A histidine on one of the target's helices stands at the edge of the site considered here, offering a ring that can both stack against other side chains and form hydrogen bonds. The target is a P-II family nitrogen regulator from Nitrososphaerota, and the binder is a nanobody. Every structure and outcome below came from prediction, and none was measured.

Target sequence: MKRMEIIIPDRRLHDVSEILKDANTGGMSCYRIEGRGKVKAEAVSVGRGTMRYKPEFIPRTKVEVVVKDEQVEDLIKNLREKLGDNIGGKIFVTDVAMAVDLTTGNREESAI

Starting nanobody sequence: QVQLQESGGGLEQPGGSLRLSCATSGVSSGIFAIGWYRQAPGKQRELVATFLDDGYKDYADFVEGRFTISRDNAKNTVYLQMNGLRPEDTAVYYCHAFVQSRRDGFAYEYWGQGTQVTVSS

Predicted starting complex, target first:
Amino acid sequence: MKRMEIIIPDRRLHDVSEILKDANTGGMSCYRIEGRGKVKAEAVSVGRGTMRYKPEFIPRTKVEVVVKDEQVEDLIKNLREKLGDNIGGKIFVTDVAMAVDLTTGNREESAI
Amino acid sequence: QVQLQESGGGLEQPGGSLRLSCATSGVSSGIFAIGWYRQAPGKQRELVATFLDDGYKDYADFVEGRFTISRDNAKNTVYLQMNGLRPEDTAVYYCHAFVQSRRDGFAYEYWGQGTQVTVSS
């Protein structure tokens, strides 16, 4: 099992939700985050030195889902195709050693 | 249980205005995002505007400052004020929300039935 963490612009949440639903993945969690992106503005001189600038916080949504190992590569492919190359998102994939449904006691893939 | 009900659509002239309403019910708390999509005949649904739980508002580029999303928490209603209407704004407008379930904490997507907006050419 793999945990996928998908960081995207807030307006793209529906596109991600649709892809996950079509893949019949486990439950989807979402979180509002404030990310510090790479600073786009150039430093500008003020008086004798470089002008100070502040990084701009960019609001993002983090989606979290646990999926079967075999789903990961196709999900990444479909997400990239739907979202395009220029949205500035990230996908992190980590191993999940165990999953347990607290209601049923079902484990692993039966728990997600 | 969660229901989204749109109203306020109709026929308007170019340059005219409409105010769409989306009444929400069956939500105890936990609307993560709520807003509007539209779908013209033969086209895919597209985002118009969204209102996030922290107060952040986002608009599609085609809105060009003509539409304003707002929320009245006392009435559980989200509004889309549409000014400077154009024939290309003709579409069915859908209320759309992501709601966090108290039962499992997961986010679920909901759609309204849609309200027709027609702008004469």

Residues are numbered sequentially along each chain, without an antibody numbering scheme. Besides the helix bearing Leu13, His14 and Ser17, the target presented a loop with Asp10 and Arg11, another with Gly27 and Met28, and strands carrying Cys30 to Arg32 and Pro59 to Thr61. All mutations were made in the binder, and each variant was built from and compared with the best design so far.

The first variant carried E109Y in CDR3, where the glutamate lay against the target's His14 and hydrogen-bonded to it. It came out behind in the prediction. No reliable binding pose emerged, so the tyrosine's contacts could not be read. A bulky, neutral ring may have been a poor substitute for a carboxylate beside the histidine.

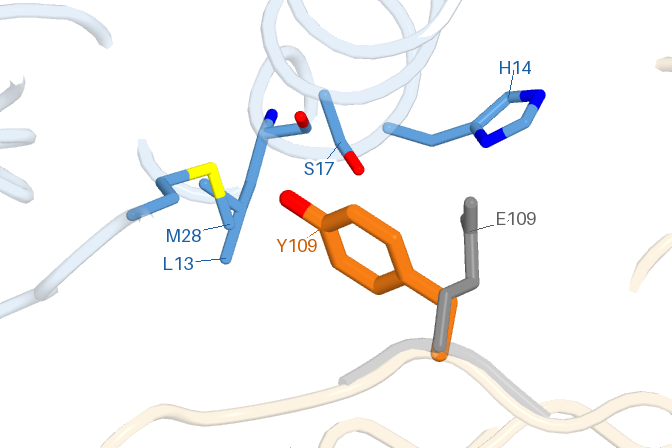
E109Y laid onto the earlier design's pose near the target's Leu13, His14, Ser17 and Met28, with the old side chain gray, the new one orange and target residues blue. Here and below, any dashes link polar atoms that lie close in one sampled model; the text follows the consensus of the predictions, so the two can differ.

F32W enlarged a CDR1 phenylalanine that nestled among the target's Leu13, Cys30, Tyr31, Arg32 and Thr61. The variant was a poorer predicted binder and could not be placed on the target with confidence. With so many neighbors, the position probably had little room for an indole.

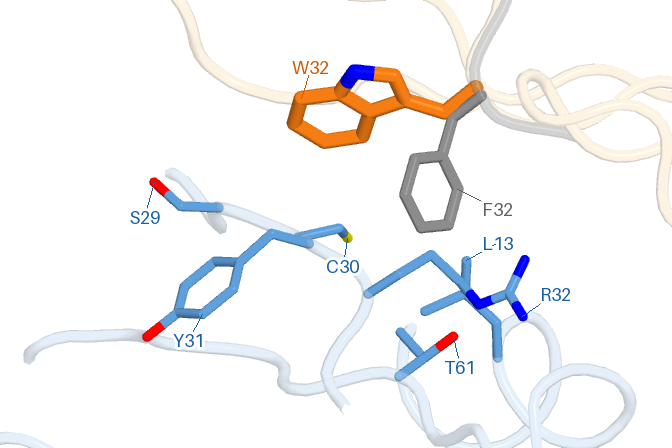
F32W among the target's Leu13, Cys30, Tyr31, Arg32 and Thr61.

Next door in CDR1, A33R replaced an alanine that had no consistent contact with the target. This variant came out far ahead in the prediction and became the best design so far. The arginine formed a salt bridge with the target's Asp10, while the backbone of the binder's Phe32 gained a hydrogen bond, and its Asp53 a salt bridge, to the target's Arg32. A long, positive side chain apparently reached a charge that alanine could not, and may have settled the surrounding loops too.

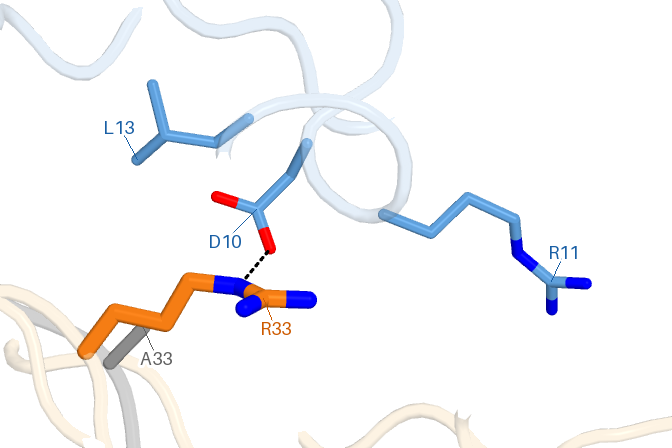
A33R beside the target's Asp10, Arg11 and Leu13.

L52F and F106V were then made together. The binder's Leu52, in CDR2, rested against the target's Asp10 and Arg32, and its Phe106, in CDR3, covered the target's Gly27 and Met28. The pair made a much poorer predicted binder. Phe52 kept the leucine's partners, but Val106 no longer reached Met28. The binder's Arg33 traded its salt bridge for a hydrogen bond to the backbone of Asp10, and the newly gained bonds to Arg32 disappeared. Crowding at one position or lost coverage at the other could have been responsible.

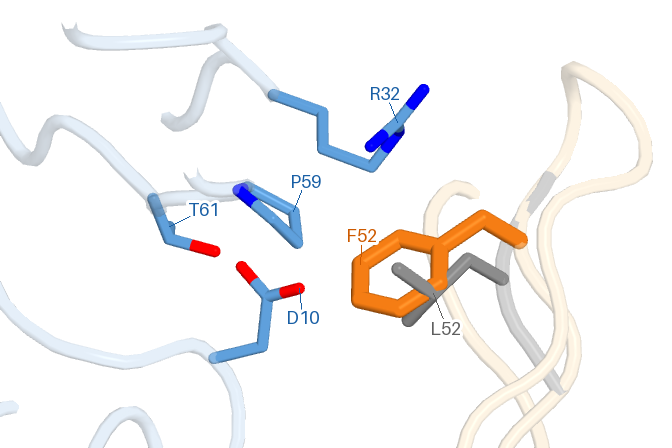
L52F near the target's Asp10, Arg32, Pro59 and Thr61.

F106N alone put a small amide in place of the ring lying over the target's Gly27 and Met28. The prediction placed it behind. Asparagine touched both residues, but presumably offered them less nonpolar surface. Here too, the binder's Arg33 exchanged its salt bridge with the target's Asp10 for a hydrogen bond to that residue's backbone.

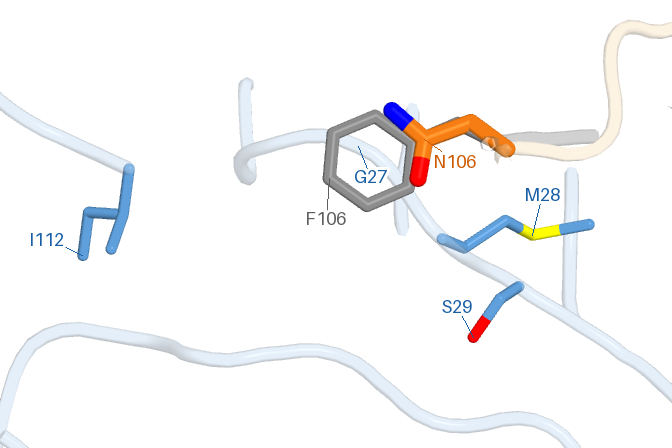
F106N with the target's Gly27, Met28, Ser29 and Ile112.

H96L was combined with E109Y, both in CDR3. The binder's His96 only grazed the target's His14, whereas its Glu109 now hydrogen-bonded to both His14 and Ser17. The variant fell far behind in the prediction, with no dependable pose. Losing the glutamate's bonds was a plausible cause, given the earlier result for E109Y, but the leucine's share could not be separated.

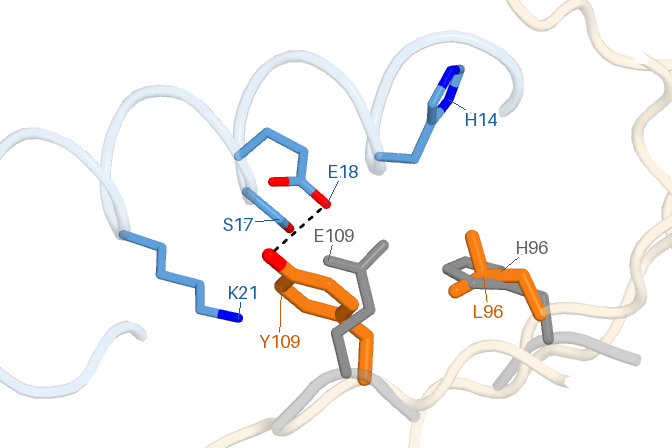
H96L and E109Y near the target's His14, Ser17, Glu18 and Lys21.

R33H exchanged the arginine that paired with the target's Asp10 for histidine. The result was a poorer predicted binder. Histidine touched the target's Asp10 and Leu13 without forming a salt bridge, and backbone hydrogen bonds were lost from the binder's Phe32 to the target's Arg32 and from the binder's Tyr59 to the target's Arg11. A shorter, mostly uncharged side chain seemed unable to do the arginine's work.

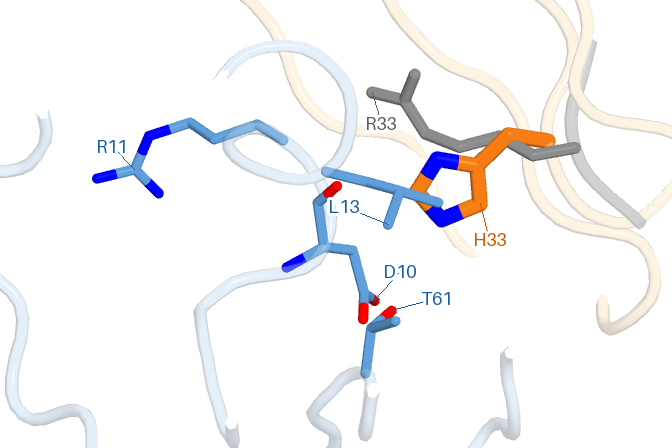
R33H beside the target's Asp10, Arg11, Leu13 and Thr61.

D53S and Y56R changed CDR2, where the aspartate formed a salt bridge with the target's Arg32 and the tyrosine leaned on the target's Pro59. The variant came out ahead in the prediction, and both mutations were carried forward. Ser53 hydrogen-bonded to the target's Asp10 through both backbone and side chain and lay against Arg32, while Arg56 only brushed Pro59. The binder's Arg33 drew against Asp10 and added hydrogen bonds to its backbone and to the target's Thr61, although the binder's Leu52 left Arg32 and its Tyr59 lost the bond to the target's Arg11. Removing a negative charge near Asp10 may have allowed this closer network, but neither mutation was tested alone.

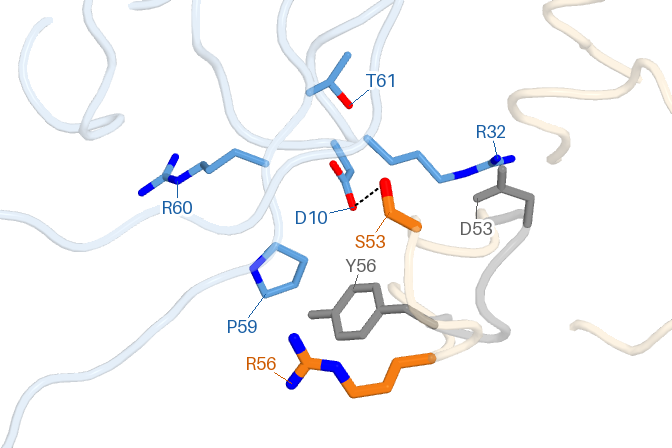
D53S and Y56R, with the old binder laid onto the new pose, near the target's Asp10, Arg32, Pro59 and Thr61.

L52T shortened the CDR2 leucine, which by now touched only the target's Asp10. It came out about level in the prediction and was not kept. Threonine made only glancing contact with Asp10, and the backbone of the binder's Ile31 gained a hydrogen bond to the target's Arg32. Either the leucine's contact mattered little or the two changes offset each other.

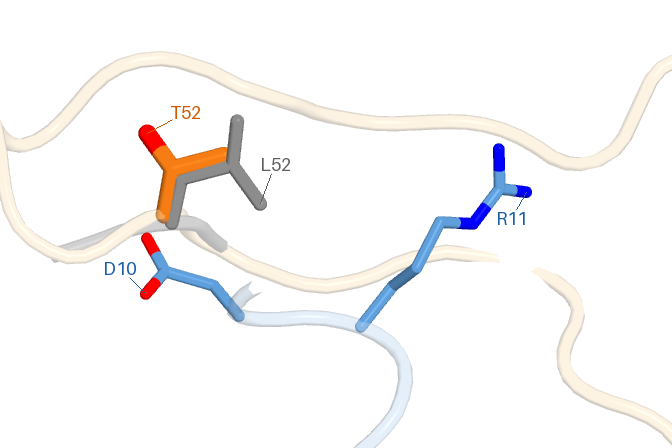
L52T near the target's Asp10 and Arg11.

R33A restored the original alanine. The arginine it removed was salt-bridged to the target's Asp10, hydrogen-bonded to that residue's backbone and to Thr61, and in contact with Leu13, though also close to the like charge of Arg32. The variant was a far poorer predicted binder, and its pose was uncertain. The arginine's bonds appeared to outweigh any repulsion comfortably.

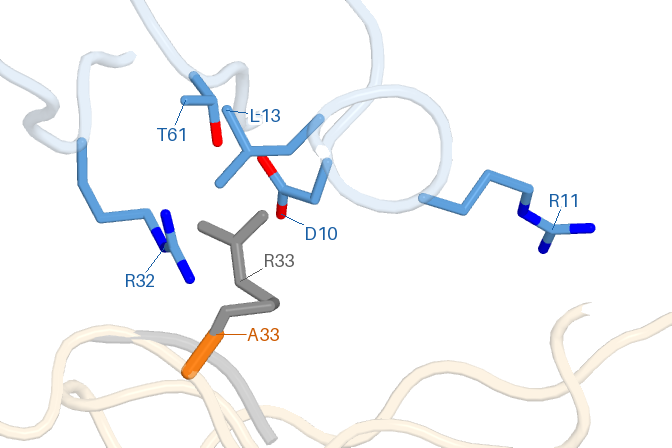
R33A among the target's Asp10, Arg11, Leu13, Arg32 and Thr61.

R33S with F106N replaced both the arginine bonded to the target's Asp10 and Thr61 and the ring over its Gly27 and Met28. This variant came out behind in the prediction. Asn106 kept the ring's partners, but Ser33 found no lasting contact. The binder's Ser53 lost its hold on the target's Asp10 and Arg32, while its Asp54 and Arg56 settled against Arg32 and Pro59, respectively. Ser53 may have depended on the arginine for its placement. The contacts did not explain why this pair suffered less than R33A alone.

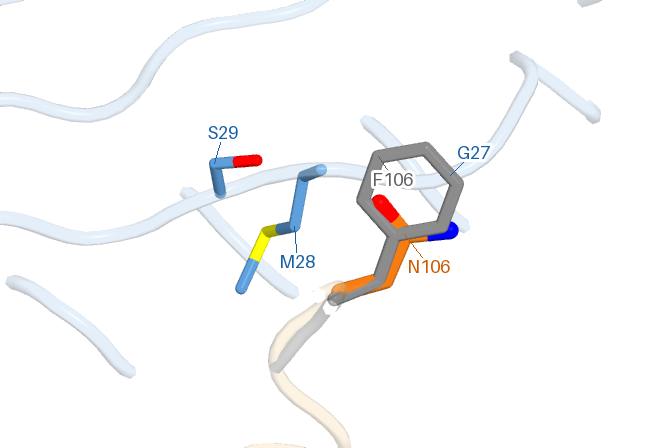
F106N, from the variant also carrying R33S, near the target's Gly27, Met28 and Ser29.

F98Y added a hydroxyl to a CDR3 ring that sat against the target's Leu13, His14, Ser17 and Met28. The prediction put the variant far behind and gave no trustworthy pose. This snug, partly nonpolar patch may have had no easy way to accommodate an extra polar group.

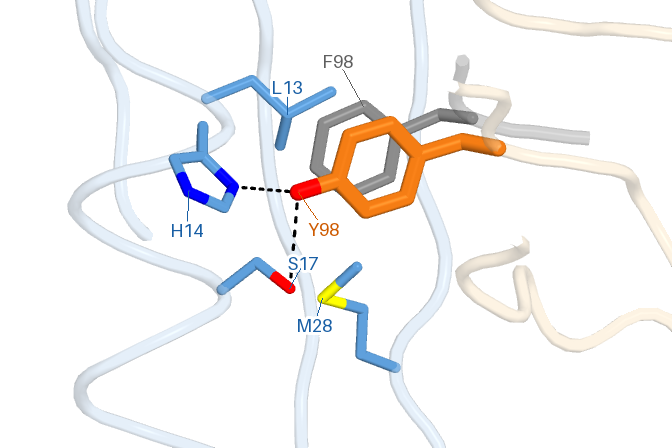
F98Y against the target's Leu13, His14, Ser17 and Met28.

F32W was made again, now in a design whose phenylalanine had a backbone hydrogen bond to the target's Arg32 as well as its contacts with Leu13, Cys30, Tyr31, Arg32 and Thr61. It was a much poorer predicted binder. Tryptophan still touched Leu13, Cys30 and Tyr31, but lost Thr61 and all contact with Arg32. The larger ring probably could not sit as deeply.

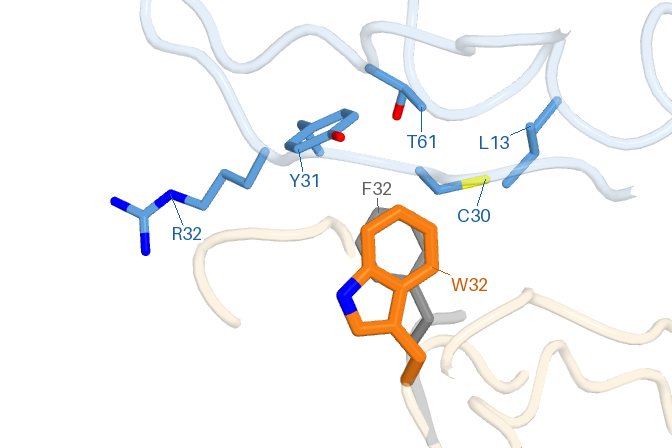
F32W with the target's Leu13, Cys30, Tyr31, Arg32 and Thr61.

H96N altered the CDR3 histidine, which at this stage rested against the target's His14. The variant was a better predicted binder and took over as the best design so far. Asparagine had no persistent target contact, and the only gain was a backbone hydrogen bond from the binder's Ile31 to the target's Arg32. That bond had also appeared with L52T without a net benefit, so the contacts left the improvement unexplained. A smaller polar residue may have eased crowding near His14.

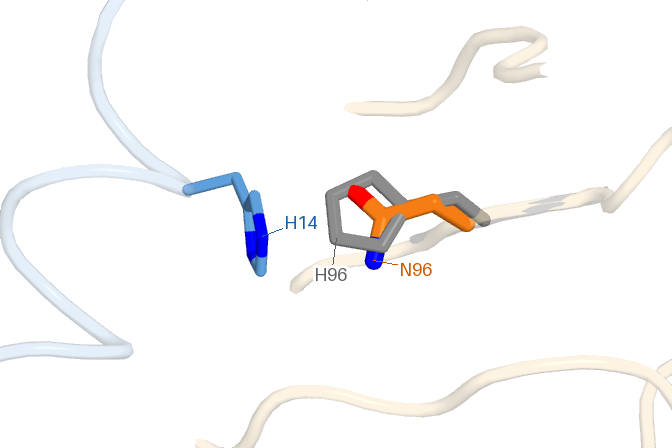
H96N beside the target's His14.

Y59E and F106G were introduced together. The CDR2 tyrosine only skimmed the target's Arg11, while the CDR3 phenylalanine lay over the target's Gly27 and Met28. They came out behind in the prediction. Glu59 made no stable contact despite the positive charge nearby, and Gly106 retained only a faint touch on Met28. Loss of the ring was a likely contributor, since F106N had also trailed, but the glutamate's effect was not isolated.

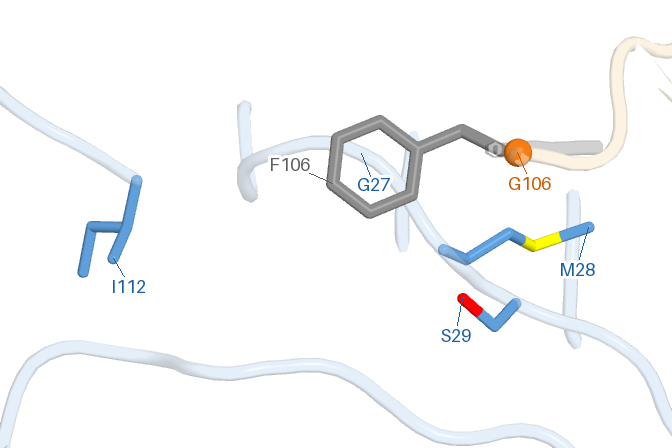
F106G near the target's Gly27, Met28, Ser29 and Ile112.

Y59W placed a larger ring at the same CDR2 position, on the fringe of the target's Arg11. The variant was neither a better nor a poorer predicted binder, and the tyrosine was retained. Tryptophan made no regular contact, suggesting that this side chain lay largely outside the interface.

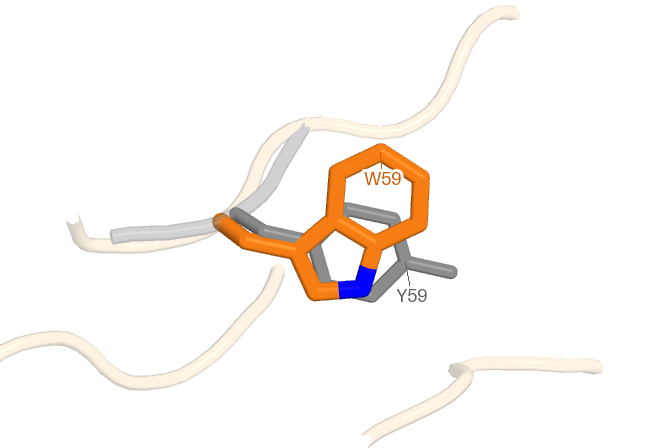
Y59W, with no target residue close enough to be drawn.

E109Y was repeated in the current design, removing the glutamate's hydrogen bonds to the target's His14 and Ser17. It finished far behind in the prediction, again without a credible pose. The changes accumulated elsewhere had apparently not made a compact hydrogen-bond acceptor dispensable beside this helix.

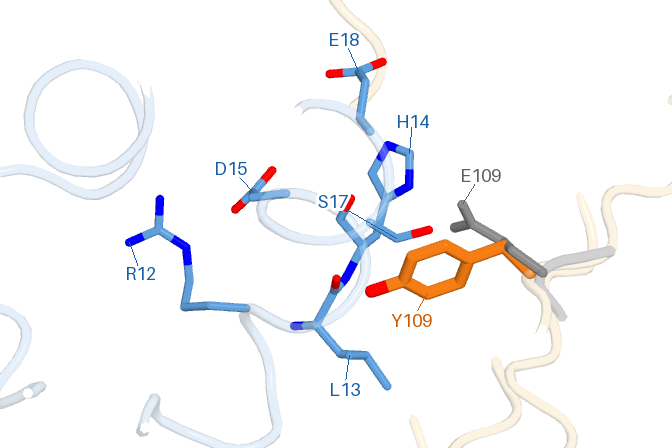
E109Y laid onto the earlier design's pose near the target's Leu13, His14, Asp15, Ser17 and Glu18.

F98Y was paired with F106Q, changing the ring against the target's Leu13, His14, Ser17 and Met28 and the ring over its Gly27 and Met28. The combination was a far poorer predicted binder. Tyr98 hydrogen-bonded to His14 and kept its other neighbors, and Gln106 still touched Gly27 and Met28. However, the binder's Glu109 no longer lay against His14 or bonded to Ser17. The hydroxyl may have displaced the glutamate, which would fit the result for F98Y alone, though the glutamine could also have contributed.

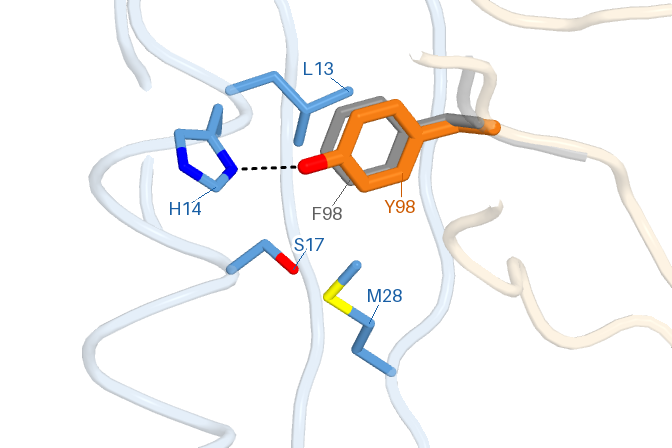
F98Y, from the variant also carrying F106Q, with the target's Leu13, His14, Ser17 and Met28.

R33D reversed the charge of the residue that engaged the target's Asp10, Leu13 and Thr61. The variant came out far behind in the prediction, and no convincing pose was found. Aspartate would have forfeited the arginine's bonds and probably repelled Asp10, with the target's nearby Arg32 offering no apparent rescue.

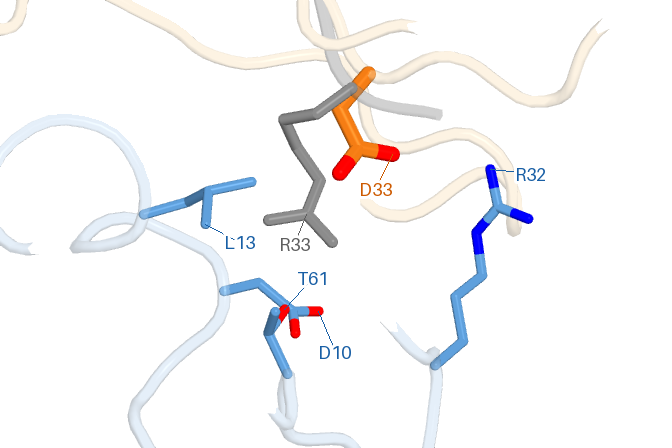
R33D laid onto the earlier design's pose near the target's Asp10, Leu13, Arg32 and Thr61.

The best design overall carried A33R, D53S, Y56R and H96N. It was a far better predicted binder than the starting nanobody, and its interface was modelled with confidence.

Final nanobody sequence: QVQLQESGGGLEQPGGSLRLSCATSGVSSGIFRIGWYRQAPGKQRELVATFLSDGRKDYADFVEGRFTISRDNAKNTVYLQMNGLRPEDTAVYYCNAFVQSRRDGFAYEYWGQGTQVTVSS

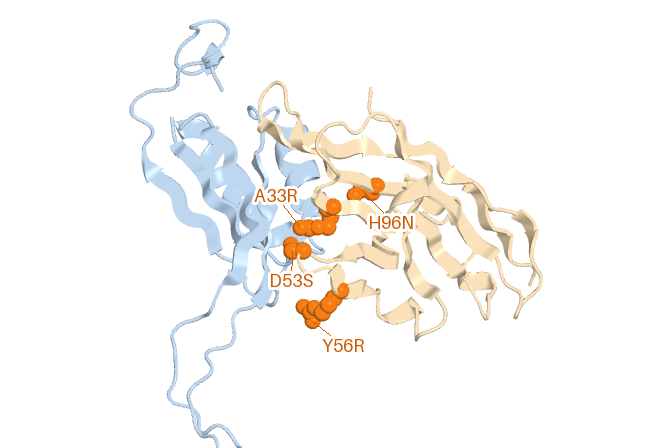
The whole final complex, with the target pale blue, the binder pale orange and the side chains that differ from the start as orange spheres.

The predictions favored a binder that met the target's Asp10 with a long, positive side chain, arginine at position 33, supported by hydrogen bonds from a serine at 53, although that serine was only tested together with Arg56. They favored phenylalanine at binder position 32, between the target's Leu13 and the strand from Cys30 to Arg32, at 98 against the helix and Met28, and at 106 over Gly27 and Met28. Beside the target's His14 and Ser17 they preferred glutamate at 109, with asparagine rather than histidine at 96. The modelled interface also held a salt bridge from the binder's Asp58 to the target's Arg11 and a backbone pairing between the binder's Ala107 and the target's Met28, neither probed by mutation.

Binder positions 52 and 59 tolerated threonine and tryptophan, respectively, without predicted gain. The changes to avoid, by these predictions, were a shorter or negative residue at 33, a larger ring at 32, an added hydroxyl at 98, tyrosine at 109, and a small or polar replacement for the ring at 106.